# Antibody Fv design against the Neptunicella marina [ribosomal protein bS18]-alanine N-acetyltransferase

Target sequence: MSYANFLSCLSGKYFAFVAYQNEQLVGLYLAHQVLDELTLIEVGVAPEYRGKGYGKALMQHFEQQGVKRGAQQFWLEVRESNHIAIALYQSLDFSEIEIRKNYYPSENGHENAVVMSKFTF

Starting Fv, numbered sequentially along each chain: VH: QVQLQESGPGLVKPSQTLSLSCTVSGGSISRGNYLWSWIRQYPGKGLEWIGYIFNSERTYYNPSLKSRITISQHTSENQFSLKLNSVTVADTAVYYCARIEASPGGTGSFDIWGQGTMVTVSS VL: QSVLTQPPSASGSPGQSVTISCTGTSSDVGSGNYVSWYQHHPGKAPKLIISEDGYRASGVPDRFSGSKSGNTASLTVSGLQAEDEAEYYCSSENKDGQIVFGGGTKLTVL

In silico complex, binder last:
């Protein structure tokens, strides 16, 4: 599957950045902008680069790019049980806005999503 | 280089509260990108996760122990603590502190541990 | 009381390879979950050696490797050395957000 072809059809709504250290892939993120709202769709650090603060750096870059592109509010969704990811987002001043009941599939037949948001101003 | 060190009494009487501290050196506990954790090891048995604290005030506890646990962060002393109420002989264990780096993937490992401290519950 | 099942002991001679298993369920070891491995020498702090099923932590020799198939994770120590004699624990975060451990494996170098 060619990811570039999908982004080309939706160019102007999506952007993605790939981070490198000494020509090695460190991480990436994908964002979706509608008007002045920017949603983080995907973010990840390559496993061999974890424990070095790159997750926080990727999020900071996402926010800087969002401000540059006129975003006034950032959004993301995360599994309610994913306390490790929630800890990062809260440390960057994201606030929990709502719970979406049974949003993610689970073996127990339910798992909620936490919707988090941050204003740029 | 970040290091963790447990401290507290080695002997606690039944029905009392066990209080332990973990001192962080070589780094700051107030940086909000870590989860600060307690884990214990029973004599001759495996490990049991107790709980963690993040962002100075958010806690998540092992449900089996939740009613008896308080984990607190003490930023000015660069420490975090464990209180376990109403102890019995079954709480005799080596207690470790450890940390997890917060990450967007939510896949965490305890990348740094203390050496552990033995706590015996006995009259 | 361990949630994840490990053999209680394993052994090998210097230079050999030893594999330690860690068996759970689809809700803790299976697809979508990640297993870590810790080495513990008596009297020292436990040390992270493998994260996310197969990624070596910083400073860990490449003779340590991890893998996972189905609901079983494996730690392999190749080129066994005397210093590898230790206790080894697997761990994961299950789908409820709880951290669970194996019962530990005492590795003896013969």
């Amino acid at each position: 599957m060619s990811y570039a072809n999908f982004l080309s059809c939706l160019s102007g709504k999506y952007f993605a950045f790939v981070a490198y250290q000494n020509e090695q892939l460190v991480g990436l993120y994908l964002a979706h902008q509608v008007l002045d709202e920017l949603t983080l769709i995907e973010v990840g650090v390559a496993p061999e680069y974890r424990g070095k603060g790159y997750g926080k750096a990727l999020m900071q870059h996402f926010e800087q790019q969002g401000v540059k592109r006129g975003a006034q509010q950032f959004w993301l969704e995360v599994r309610e049980s994913n306390h490790i990811a929630i800890a990062l987002y809260q440390s960057l001043d994201f606030s929990e806005i709502e719970i979406r009941k049974n949003y993610y599939p689970s073996e127990n037949g339910h798992e909620n999503a936490v919707v988090m948001s941050k204003f740029t101003f | 280089q970040v290091q963790l060190q447990e401290s507290g009494p080695g002997l606690v009487k039944p029905s009392q509260t066990l209080s332990l501290s973990c001192t962080v050196s070589g780094g700051s506990i107030s940086r909000g990108n870590y989860l600060w954790s307690w884990i214990r090891q029973y004599p001759g048995k495996g490990l049991e996760w107790i709980g963690y604290i993040f962002n100075s005030e958010r806690t998540y506890y092992n449900p089996s122990l939740k009613s008896r646990i308080t984990i607190s962060q003490h930023t000015s002393e660069n420490q975090f603590s464990l209180k376990l109420n109403s102890v019995t002989v079954a709480d005799t264990a080596v207690y470790y502190c450890a940390r997890i780096e917060a990450s967007p993937g939510g896949t965490g490992s305890f990348d740094i541990w203390g050496q552990g401290t033995m706590v015996t519950v006995s009259s | 009381q361990s949630v994840l099942t490990q053999p209680p002991s394993a052994s090998g001679s210097p230079g050999q390879s030893v594999t330690i298993s860690c068996t759970g369920t689809s809700s803790d070891v299976g697809s979508g979950n990640y297993v870590s491995w810790y080495q513990h020498h008596p009297g020292k702090a436990p040390k992270l050696i493998i994260s996310e099923d197969g990624y070596r932590a910083s400073g860990v020799p490449d003779r340590f490797s991890g893998s996972k198939s189905g609901n079983t994770a494996s730690l392999t120590v190749s080129g066994l050395q005397a210093e590898d004699e230790a206790e080894y624990y697997c761990s994961s975060e299950n789908k409820d957000g709880q951290i669970v451990f194996g019962g530990g494996t005492k590795l003896t170098v013969l």

All structures and binding effects described here are computed predictions, not laboratory measurements.

## 1. Heavy Glu101Ile, heavy Ala102Gly and light Ser26Ile

In the starting design, the first reference, heavy Glu101 hydrogen-bonds to the backbone of target Gly51 and Gly53. Heavy Ala102 rests against target Ala87 and Leu88, and light Ser26 hydrogen-bonds to target Glu107. Compared with the reference, this variant ranks lower for predicted binding.

No reliable complex emerges. Isoleucine side chains cannot form those hydrogen bonds and glycine gives up a packing methyl group, but the three effects cannot be separated.

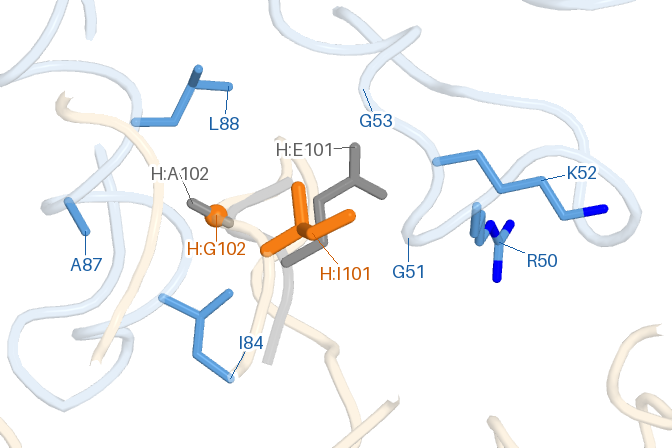
Heavy Glu101Ile and Ala102Gly near target Gly51, Gly53, Ala87 and Leu88, with old side chains gray, new ones orange and target residues blue. These views use one predicted model apiece and draw its polar contacts as dashes; the text counts only contacts that most of the models share.

## 2. Heavy Gly106Leu

Heavy Gly106, in CDR-H3, only grazes target Asn82, Ile84 and Ala85. The variant is predicted to lose much of its affinity.

It has no dependable binding mode. There may be no room for leucine, or the loop may need a backbone conformation that favors glycine.

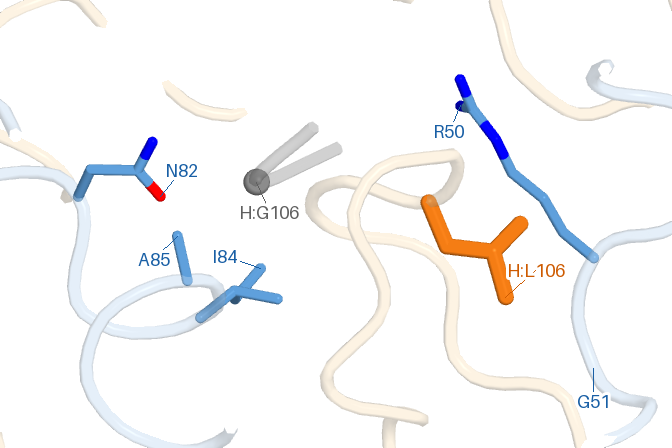
Heavy Gly106Leu, overlaid on the reference pose, near target Asn82, Ile84 and Ala85.

## 3. Heavy Pro104Glu

Heavy Pro104, also in CDR-H3, sits against target Val43, Gly55 and Leu88. The predicted outcome is a large loss of affinity.

The variant cannot be placed with confidence. Glutamate probably suits this nonpolar patch poorly, and removing proline may also loosen the loop.

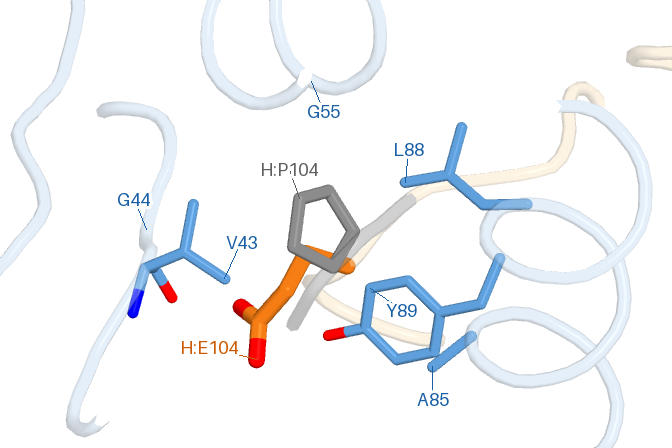
Heavy Pro104Glu near target Val43, Gly55 and Leu88.

## 4. Heavy Leu35Tyr

Heavy Leu35, in CDR-H1, packs against Ile84 and Ala87 on a target helix. By prediction, the variant should bind far less tightly than the reference.

Its position on the target is uncertain. The larger, rigid ring plausibly crowds a space that leucine fits.

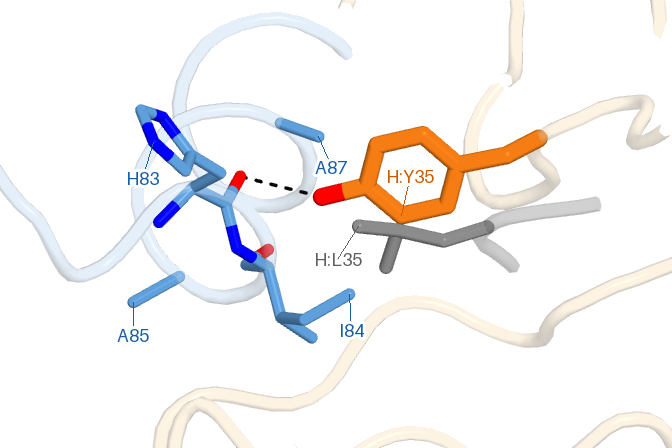
Heavy Leu35Tyr near target Ile84 and Ala87.

## 5. Light Gly32Tyr, Glu93Tyr and Lys95Ile

Light Gly32, in CDR-L1, has no consistent target contact. In CDR-L3, light Glu93 skims target Ser81 and Ile84, while the backbone of light Lys95 hydrogen-bonds to Ser81. Benchmarked against the reference, the variant ranks higher for predicted binding and becomes the new reference.

Light Tyr32 lies along the target's Pro105, Ser106 and Glu107. Light Tyr93 hydrogen-bonds to the backbone of target Ser81, His83 and Ile84, bonds to Asn82, and packs against Asn82 and Ile84. Light Ile95 keeps the backbone bond and adds packing on target Glu107 and Asn108.

Elsewhere, the backbone of light Ser31 gains a bond to target Glu107, while heavy Tyr52 loses target His83. The broader light-chain footprint probably explains the gain, though no single substitution can be credited.

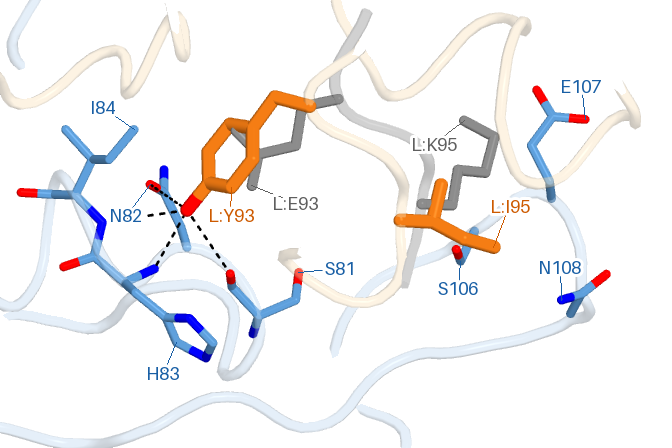
Light Glu93Tyr and Lys95Ile near target Ser81 to Ile84 and Ser106 to Asn108.

## 6. Heavy Gly108Lys, light Glu52Asp and light Tyr55Arg

Heavy Gly108 makes marginal contact with target Ile84. In CDR-L2, light Glu52 forms a salt bridge with target Arg50, and light Tyr55 packs against target Pro47. The variant is expected to suffer a large drop in affinity.

No convincing pose is found. Lysine may crowd CDR-H3, aspartate may fall short of Arg50, and arginine replaces a ring with a positive charge near that same target residue. Any of these could be responsible.

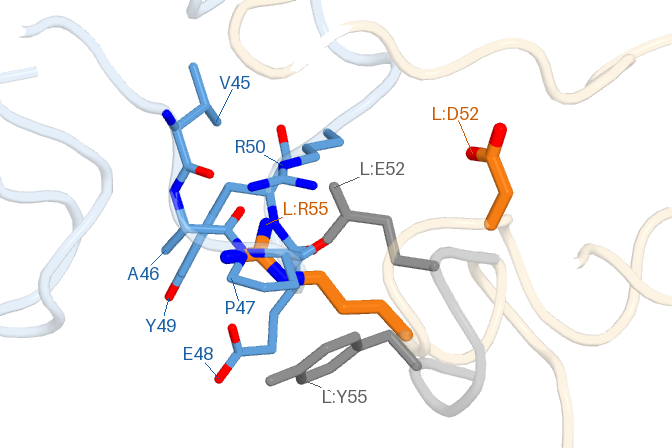
Light Glu52Asp and Tyr55Arg, overlaid on the reference pose, near target Pro47 and Arg50.

## 7. Heavy Gly105Asp

Heavy Gly105, in CDR-H3, only brushes target Asn82. The prediction is a gain of affinity, and this variant takes over as the reference.

Heavy Asp105 forms a salt bridge with target Arg50, hydrogen-bonds to the backbone of Val45, and packs against Gly44 and Arg50. A short carboxylate appears well matched to this pairing of positive charge and accessible backbone, enough to outweigh light Tyr93 losing its contacts with target Asn82.

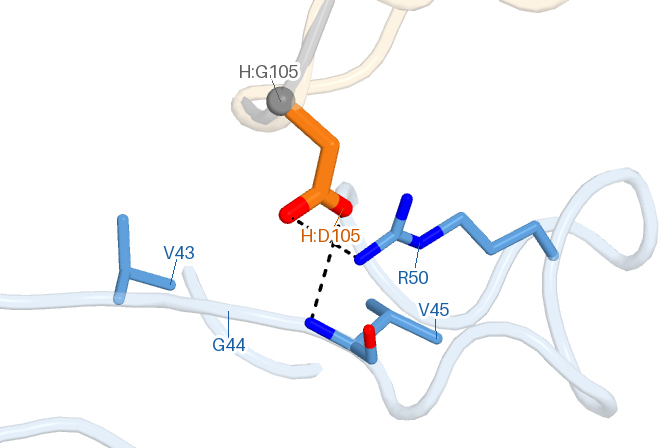
Heavy Gly105Asp near target Gly44, Val45 and Arg50.

## 8. Light Ser26Lys

Light Ser26, in CDR-L1, now rests against target Glu107. The variant should bind about as well as the reference, according to the model, and is not carried forward.

Light Lys26 keeps that contact but forms no salt bridge, which may be why the opposite charge brings no benefit.

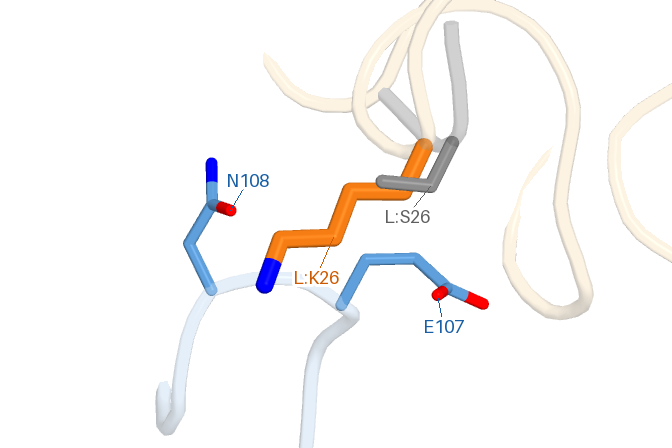
Light Ser26Lys near target Glu107 and Asn108.

## 9. Light Ser26Trp

The same light serine, touching target Glu107, is replaced by tryptophan. Against the reference, this variant ranks lower for predicted binding.

Light Trp26 reaches both Ser106 and Glu107 of the target, but its neighbors give up contacts. Light Ser27 and Ser31 lose hydrogen bonds to target Asn108 and Glu107, respectively, and light Tyr32 leaves target Pro105. The bulky ring seems to disturb CDR-L1 in a way that flexible lysine does not.

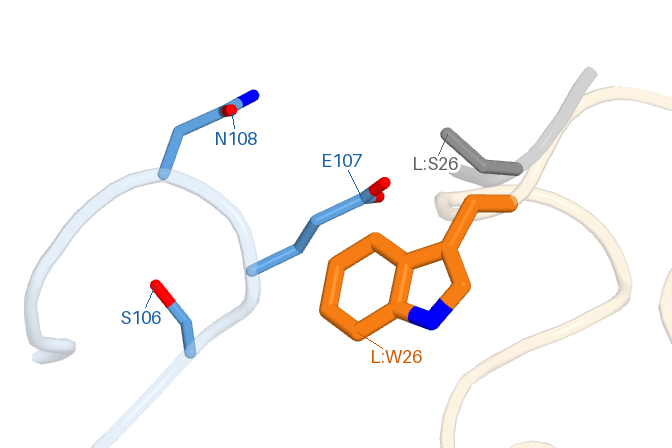
Light Ser26Trp near target Ser106, Glu107 and Asn108.

## 10. Heavy Asn33Asp

Heavy Asn33, in CDR-H1, hydrogen-bonds to target Lys56. The variant is predicted to gain affinity and becomes the reference.

Heavy Asp33 packs against Lys56 with no hydrogen bond or salt bridge, so the direct contact does not explain the gain. Longer-range attraction to the lysine may help. So may changes nearby: heavy Tyr52 recovers target His83 and heavy Leu35 regains target Ala87, although heavy Phe54 and Arg58 lose contacts with target Ser91 and Gln90, respectively.

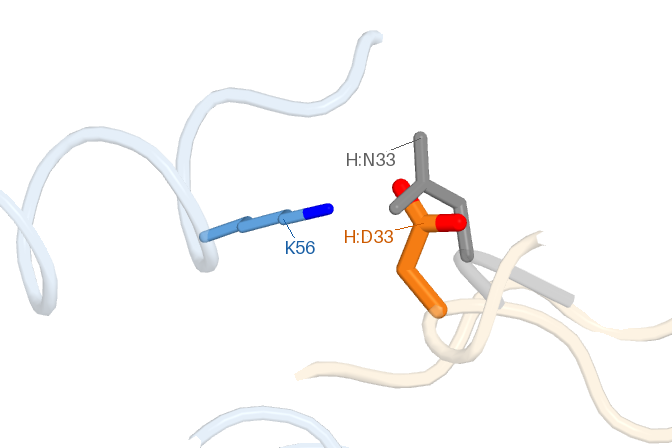
Heavy Asn33Asp beside target Lys56.

## 11. Light Ser27Lys

Light Ser27, in CDR-L1, hydrogen-bonds to target Asn108. The predicted outcome is essentially unchanged affinity, so the reference stays.

Light Lys27 hardly reaches Asn108, suggesting that the serine's hydrogen bond contributes little by itself.

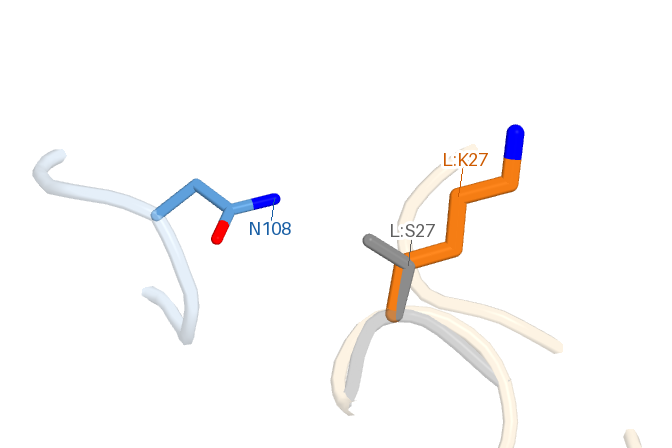
Light Ser27Lys beside target Asn108.

## 12. Heavy Tyr52Thr

Heavy Tyr52, in CDR-H2, both packs against and hydrogen-bonds to target His83. The modelled variant should bind less tightly than the reference.

Heavy Thr52 makes no lasting target contact, probably because it is too short. Heavy Asn55 and Ser103 also lose hydrogen bonds to target Gln90 and Ala85, respectively. New contacts from heavy Arg58 to Gln90 apparently do not compensate.

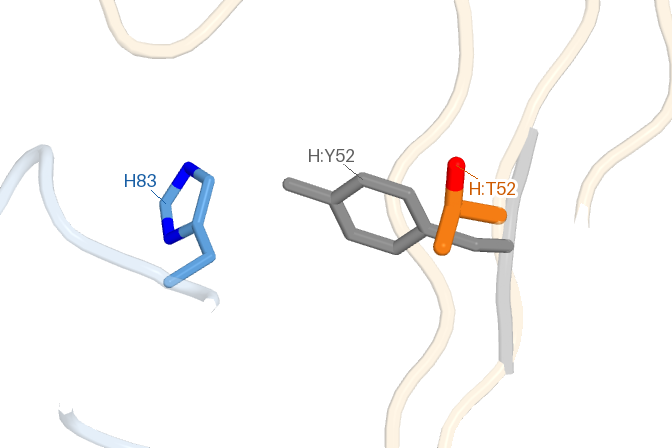
Heavy Tyr52Thr beside target His83.

## 13. Light Tyr93Phe

Light Tyr93 hydrogen-bonds to the backbone of target Ser81, His83 and Ile84 and packs against Ile84. Set beside the reference, the variant ranks about equally for predicted binding, and tyrosine is retained.

Light Phe93 loses those bonds but packs against target Asn82 and Ile84. Ring packing thus appears sufficient here, with the hydroxyl dispensable.

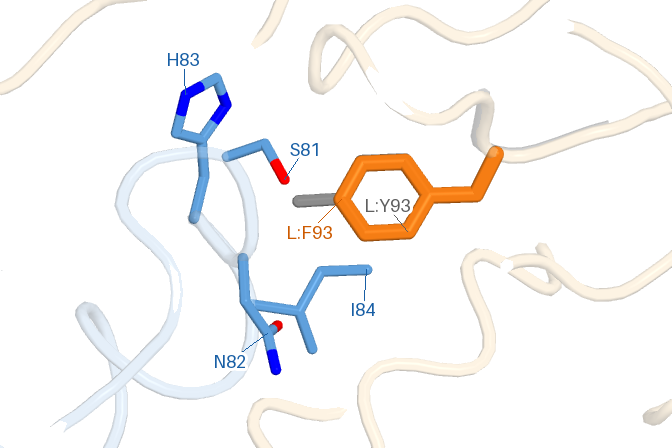
Light Tyr93Phe near target Ser81, Asn82, His83 and Ile84.

## 14. Heavy Phe54Leu

Heavy Phe54, in CDR-H2, lies against target Ala87. The variant is expected to lose affinity and is not adopted.

Heavy Leu54 still touches Ala87. Heavy Asn55 loses its hydrogen bond to target Gln90, but heavy Ser56 gains one, and light Tyr34 gains another to target Arg50. These exchanges do not clearly explain the loss; the flat ring may simply cover the helix better.

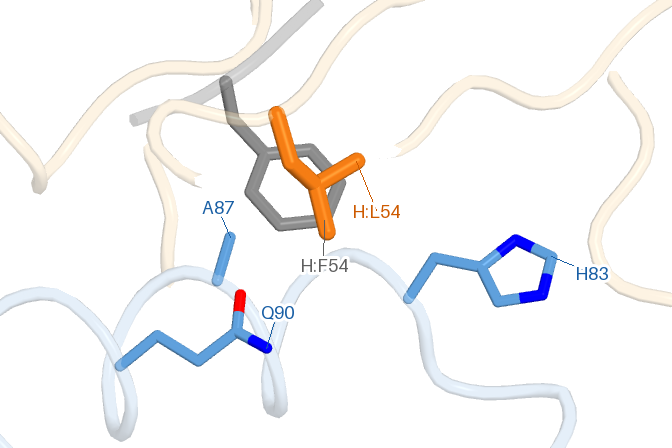
Heavy Phe54Leu near target His83, Ala87 and Gln90.

## The resulting design

Variant 10 is the best overall, carrying heavy Asn33Asp and Gly105Asp with light Gly32Tyr, Glu93Tyr and Lys95Ile. It ranks far above the starting design for predicted binding, and its modelled interface is of moderate confidence.

Final Fv: VH: QVQLQESGPGLVKPSQTLSLSCTVSGGSISRGDYLWSWIRQYPGKGLEWIGYIFNSERTYYNPSLKSRITISQHTSENQFSLKLNSVTVADTAVYYCARIEASPDGTGSFDIWGQGTMVTVSS VL: QSVLTQPPSASGSPGQSVTISCTGTSSDVGSYNYVSWYQHHPGKAPKLIISEDGYRASGVPDRFSGSKSGNTASLTVSGLQAEDEAEYYCSSYNIDGQIVFGGGTKLTVL

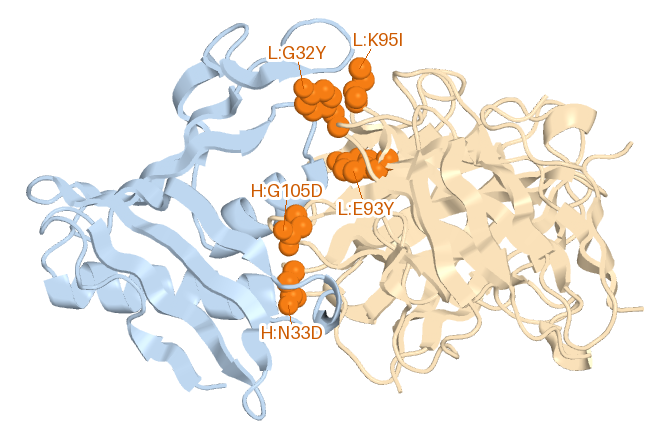
The final complex, with the target pale blue, the binder pale orange and side chains that differ from the start as orange spheres.

## What this target wants from a binder

Along the target helix from His83 to Gln90, the predictions favor close-fitting hydrophobic and aromatic side chains: leucine at heavy 35, tyrosine at heavy 52, phenylalanine at heavy 54, and either tyrosine or phenylalanine at light 93. In CDR-H3, they favor proline at heavy 104 against target Val43 and Leu88, and glycine at heavy 106.

Near the target's positive charges, they favor aspartate: heavy 105 for Arg50 and heavy 33 beside Lys56. Heavy Glu101 and light Glu52 also engage the target loop from Arg50 to Gly53 and are reasonable to keep, though neither was tested alone. Light Tyr32 and Ile95, favored as part of a group, cover target Pro105 to Asn108.

The predictions argue against added bulk at heavy 35, heavy 106 and light 26, a negative charge at heavy 104, and smaller side chains in place of the CDR-H2 rings. Lysine at light 26 or 27 is tolerated but offers no predicted gain.